Substitutions in a minibinder against bacterial adenylate cyclase

Target, a bacterial adenylate cyclase: MSIEIERRFLLANNDWRALAGVPQILRQGYLKVDKACSIRVRISGSQAWLTLKGYLSDVSRSEFEYQIPLADAEAILSGLCPFKLEKYRYTVSYQGFTFEIDEYLGENAPLVVAELELPDEDTPYPRPAWLGEEITSHGHYTNAYLSKHPYSSWPPAQS

Starting binder: RREEEEEYLDVNLEEHLRALFAKLSDKQADRLLDRLIEILEKIIRRVERQIEEEGEGEGLREIIRQLKEWLELLRRMREEREEERRERREERR

All structures and changes in binding described here are computed predictions, not measurements.

1. Q: If we introduce R1H, R2N and L9I into the starting binder, should we expect it to improve? A: Yes, improvement is expected. Binder positions 1 and 2 make no steady contact before or after. In the binder's N-terminal loop, I9 keeps leucine's backbone hydrogen bond to target V33 and its packing against V33 and F83, and adds target Y30 and K32. A β-branched side chain may suit this strand-like pairing, though its effect is not isolated. This candidate becomes the template, the best design so far, on which the next is built.

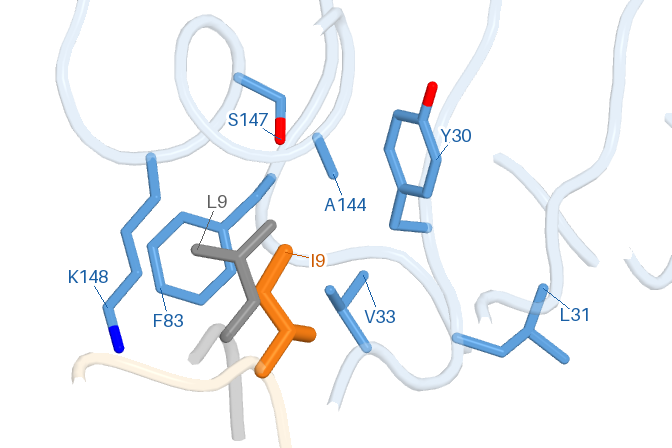
L9I near target Y30, V33 and F83, with the old side chain gray, the new one orange and target residues blue. Only one of the repeated predictions is pictured each time, with dashes for its possible hydrogen bonds; only those that persist from model to model count as bonds in the text.

2. Q: Is R31P predicted to make this binder stickier to the target? A: No, far less sticky. Neither the template's arginine nor the proline holds a steady target contact here, in helix 2. Proline lacks a backbone NH and probably distorts the helix. The pose shifts, and binder E7 and Y8 lose their bonds to target K148. The template stays.

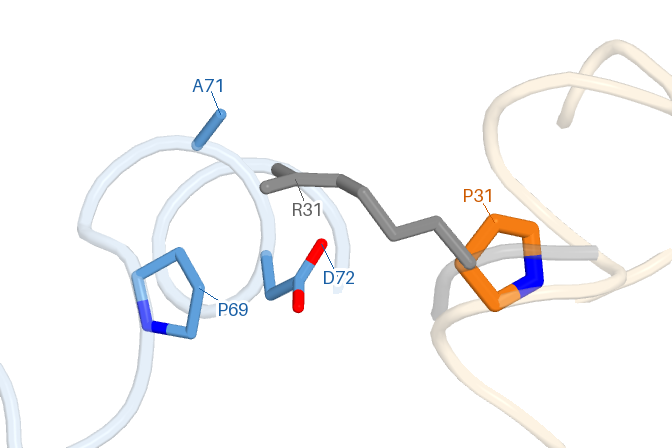
R31P beside target P69, A71 and D72.

3. Q: Does V11I improve or worsen predicted binding? A: It improves it. In the binder's loop, valine touches only target P82, while isoleucine also reaches L31 and L80. The extra carbon seems to fill out this hydrophobic patch. Elsewhere, binder E6 and Q66 gain hydrogen bonds to target H149 and K32, respectively, while binder E7 lets go of target K148. V11I joins the template.

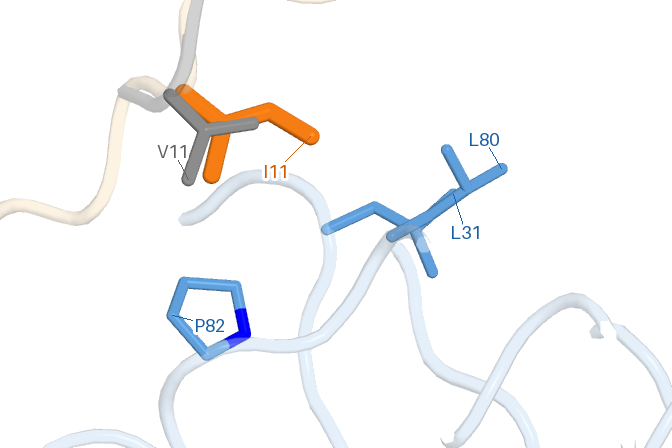
V11I with target L31, L80 and P82.

4. Q: Should we expect I43A to improve the binder? A: No, expect a large decline. From helix 2, isoleucine packs against target L52, F64 and Y66; alanine reaches only F64, and the pose shifts. A methyl group is probably too small to cover this nonpolar face of the target's strands. The template keeps I43.

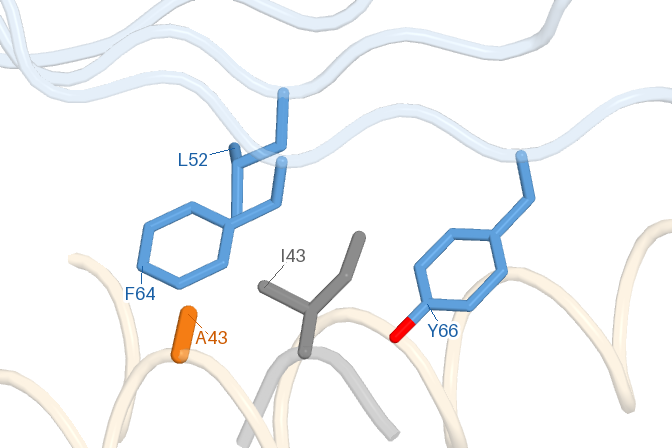
I43A with target L52, F64 and Y66.

5. Q: Are E6Y, Y8E and R46P together predicted to make the binder stickier? A: No, much less sticky. In the loop, Y6 touches target G139 instead of hydrogen bonding to H149. Binder E8 loses tyrosine's packing on target K35 and puts a negative charge beside D34. In helix 2, P46 touches target Y66 but gives up arginine's hydrogen bond to it and the contact with F64. The pose shifts. A proline-disrupted helix is a plausible cause, but the substitutions cannot be separated, and none is kept.

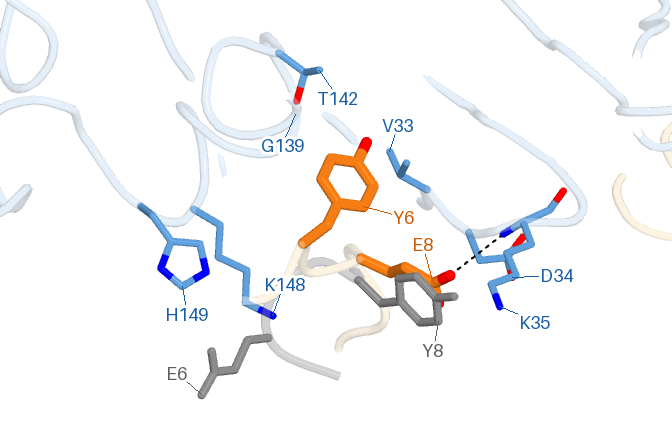
Y8E and E6Y near target D34, K35, G139, K148 and H149.

6. Q: Can you tell whether Q50Y improves or worsens predicted binding? A: Neither; it looks neutral. Glutamine and tyrosine at this helix 2 position both rest against target M1. The ring finds no new partner, so its extra bulk apparently adds little. The template keeps Q50.

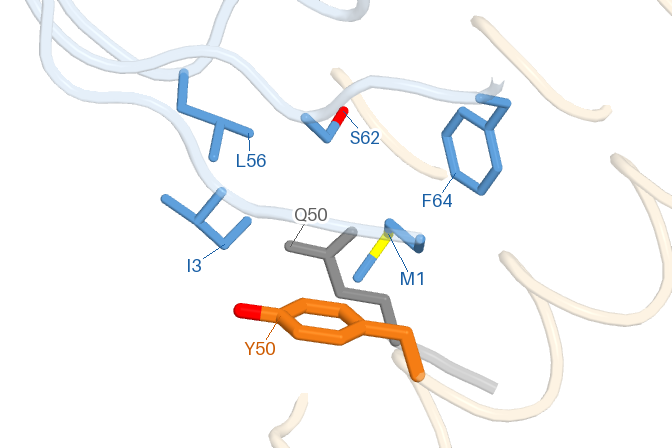
Q50Y near target M1, S62 and F64.

7. Q: If we introduce L17V, should we expect improvement? A: No, expect a steep decline. Leucine in helix 1 packs against target L80. With valine, the complex has no reliably predicted arrangement, so there are no new contacts to compare. Valine is shorter and less suited to helices, and might undermine either that contact or the binder's own fold. L17 stays.

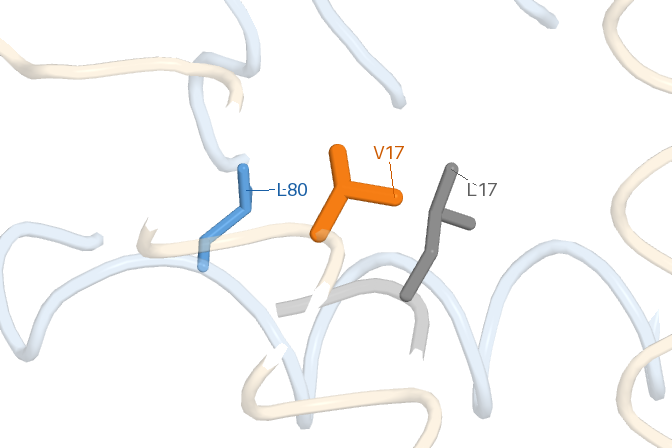
L17V beside target L80.

8. Q: Do I9V, K42A and V47Y make the modelled binder stickier? A: No, far less sticky. The binder adopts a different pose. Its V9 still touches target V33, but loses the backbone hydrogen bond and trades Y30, K32 and F83 for A144, Y145 and K148. On helix 2, position 42 moves from target Y66 to F64, and position 47 from F64 to L56. With both the loop and the helix altered, no single substitution can be blamed. The template is unchanged.

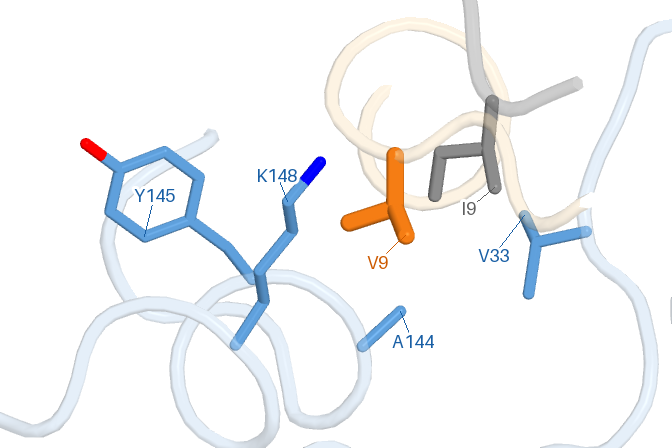
I9V near target V33, A144, Y145 and K148, with the template overlaid on the new pose.

9. Q: Does R35Q improve or worsen computed binding? A: It worsens it greatly. Arginine in helix 2 lies against target I68 and P69 and forms a salt bridge with D72. Glutamine, shorter and uncharged, keeps only I68, and some of the binder's loop contacts also disappear. The site appears to need arginine's reach and positive charge, so R35 stays.

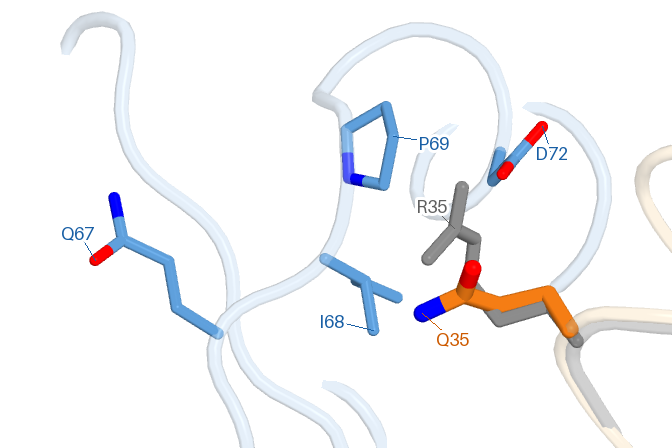
R35Q with target I68, P69 and D72.

10. Q: Should we expect the binder to improve with I9H? A: No, expect a large decline. Histidine only grazes target V33 and K148, losing isoleucine's snug packing and backbone pairing with V33. Binder E6, E7 and Y8 lose contacts too. A flat, polar ring probably fits poorly where a branched aliphatic side chain anchors the loop. I9 remains.

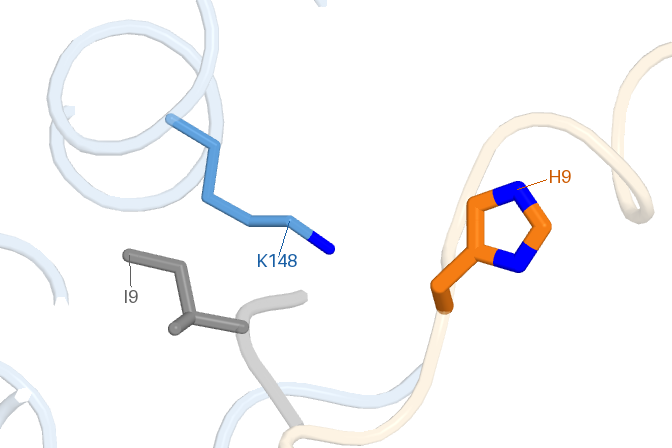
I9H near target K148, with the template overlaid on the new pose.

11. Q: Are L20A, Q50I and L60F predicted to make the binder stickier? A: No, about equally sticky. In helix 1, A20 keeps target L80 but loses A75. Binder I50 moves from target M1 to F64, and F60 in helix 3 adds target S62 to its contact with L56. The pose shifts. Gains may offset losses, or each change may matter little. The template stays as it is.

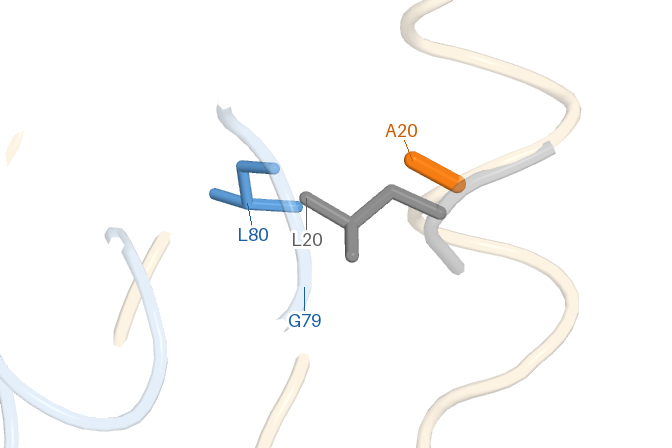
L20A near target G79 and L80, with the template overlaid on the new pose.

12. Q: Do E7D, D10A and Q50N improve or worsen predicted binding? A: They worsen it sharply. In the binder's loop, the shorter D7 no longer touches target Y145, and A10 cannot form aspartate's salt bridge with target K32. Binder N50 hydrogen bonds to the backbone of target M1 and touches F64. The pose shifts, and binder I9 loses its backbone pairing with target V33. A loosened loop could explain the result, though no substitution is isolated. None is kept.

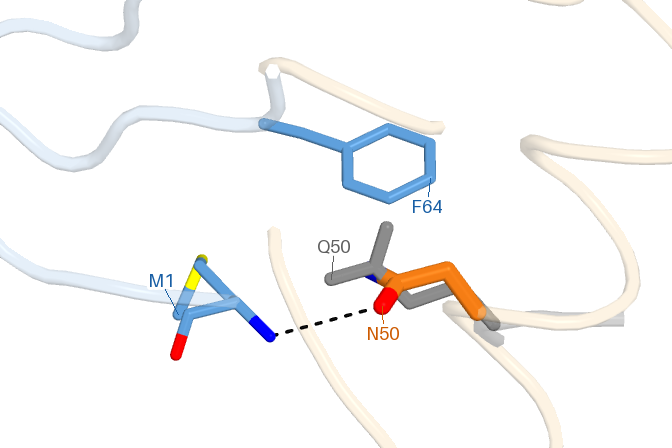
Q50N near target M1 and F64, with the template overlaid on the new pose.

13. Q: If we introduce K42E, is improvement expected? A: No, expect a decline. Lysine in helix 2 packs against target Y66, whereas glutamate makes no steady contact. The pose shifts, and binder H16 and L17 leave target L80. Lysine's longer nonpolar stem and positive charge may both suit the aromatic ring better. The template keeps K42.

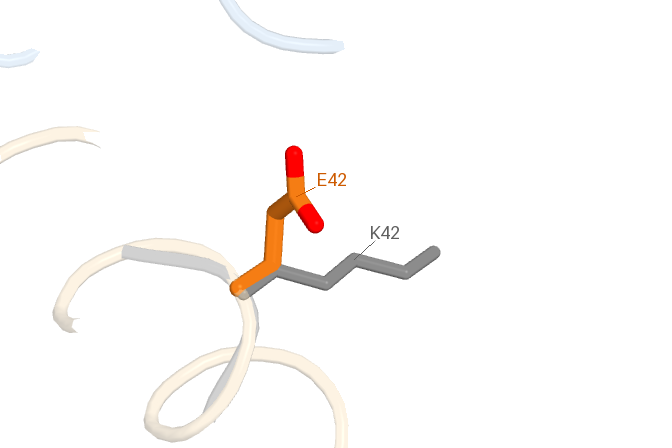
K42E, with the template overlaid on the new pose and no target residue near enough to draw.

14. Q: Do Y8E, I43L and Q50E make the binder stickier in the prediction? A: No, much less sticky. Binder E8 keeps its backbone hydrogen bond to target K148 but loses the packing on D34 and K35. On helix 2, L43 retains target L52 and Y66 while swapping F64 for L50, and E50 moves from target M1 to F64. The pose shifts, and binder L17 and L20 lose contacts. Y8E also appears in candidate 5, which makes it a suspect, but it is never tested alone. The template stands.

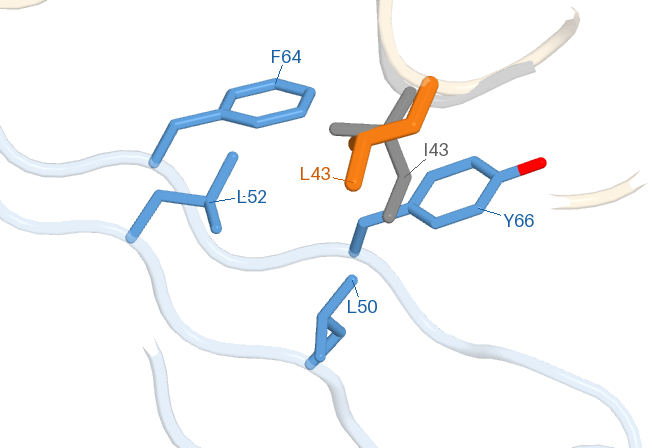
I43L with target L50, L52, F64 and Y66, the template overlaid on the new pose.

15. Q: Does E7V improve or worsen predicted binding? A: It improves it. Glutamate in the binder's loop touches only target Y145, while valine packs against A144, Y145 and K148. A compact nonpolar group seems to fit this helical surface well, even beside a lysine. The gain comes despite losing binder E6's hydrogen bond to target H149 and binder Y8's contact with target K35. E7V joins the template.

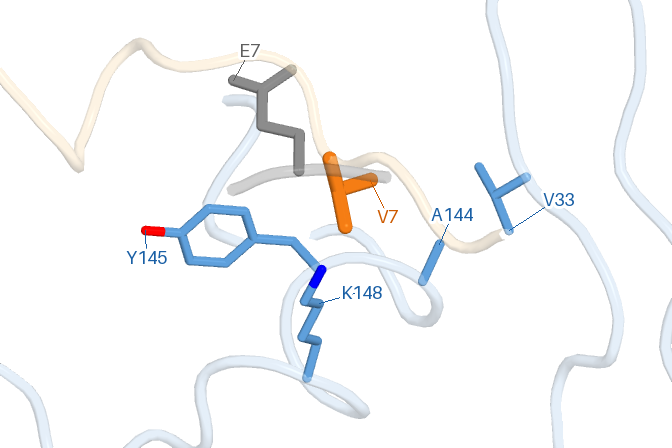
E7V with target V33, A144, Y145 and K148.

Candidate 15 is the best overall. It carries R1H, R2N, E7V, L9I and V11I, and is predicted to bind far better than the starting design.

Final binder: HNEEEEVYIDINLEEHLRALFAKLSDKQADRLLDRLIEILEKIIRRVERQIEEEGEGEGLREIIRQLKEWLELLRRMREEREEERRERREERR

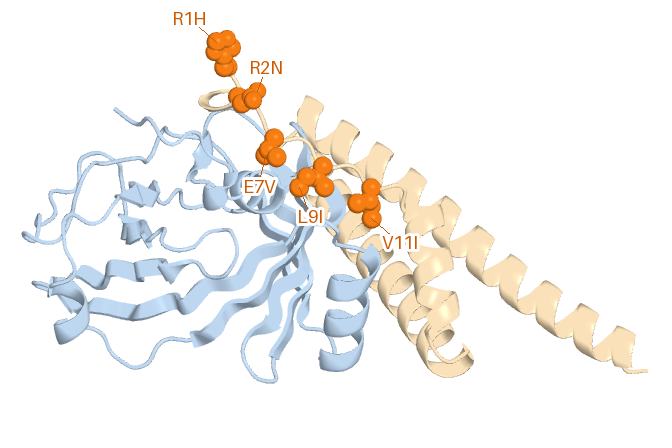
The final complex, with the target pale blue, the binder pale orange and side chains that differ from the start as orange spheres.

For this target, the predictions favor a binder loop that pairs its backbone with target V33 and presents branched nonpolar side chains: V7 against target A144, Y145 and K148, I9 against V33 and F83, and I11 against L31, L80 and P82. Binder Y8 and D10, the latter bridging to target K32, seem worth keeping, though they are changed only in combinations.

On the helices, the predictions favor leucine at binder position 17 against target L80, arginine at 35 for target D72, lysine at 42 along target Y66, and a bulky hydrophobe such as isoleucine at 43 over target L52, F64 and Y66. Binder I63, Q66 and W70 contact the target around L31 to I39 but go untested, while position 50 tolerates tyrosine without gain. The predictions argue against proline in helix 2, histidine at binder position 9, smaller side chains at 17 or 43, and removing the positive charge at 35 or reversing it at 42.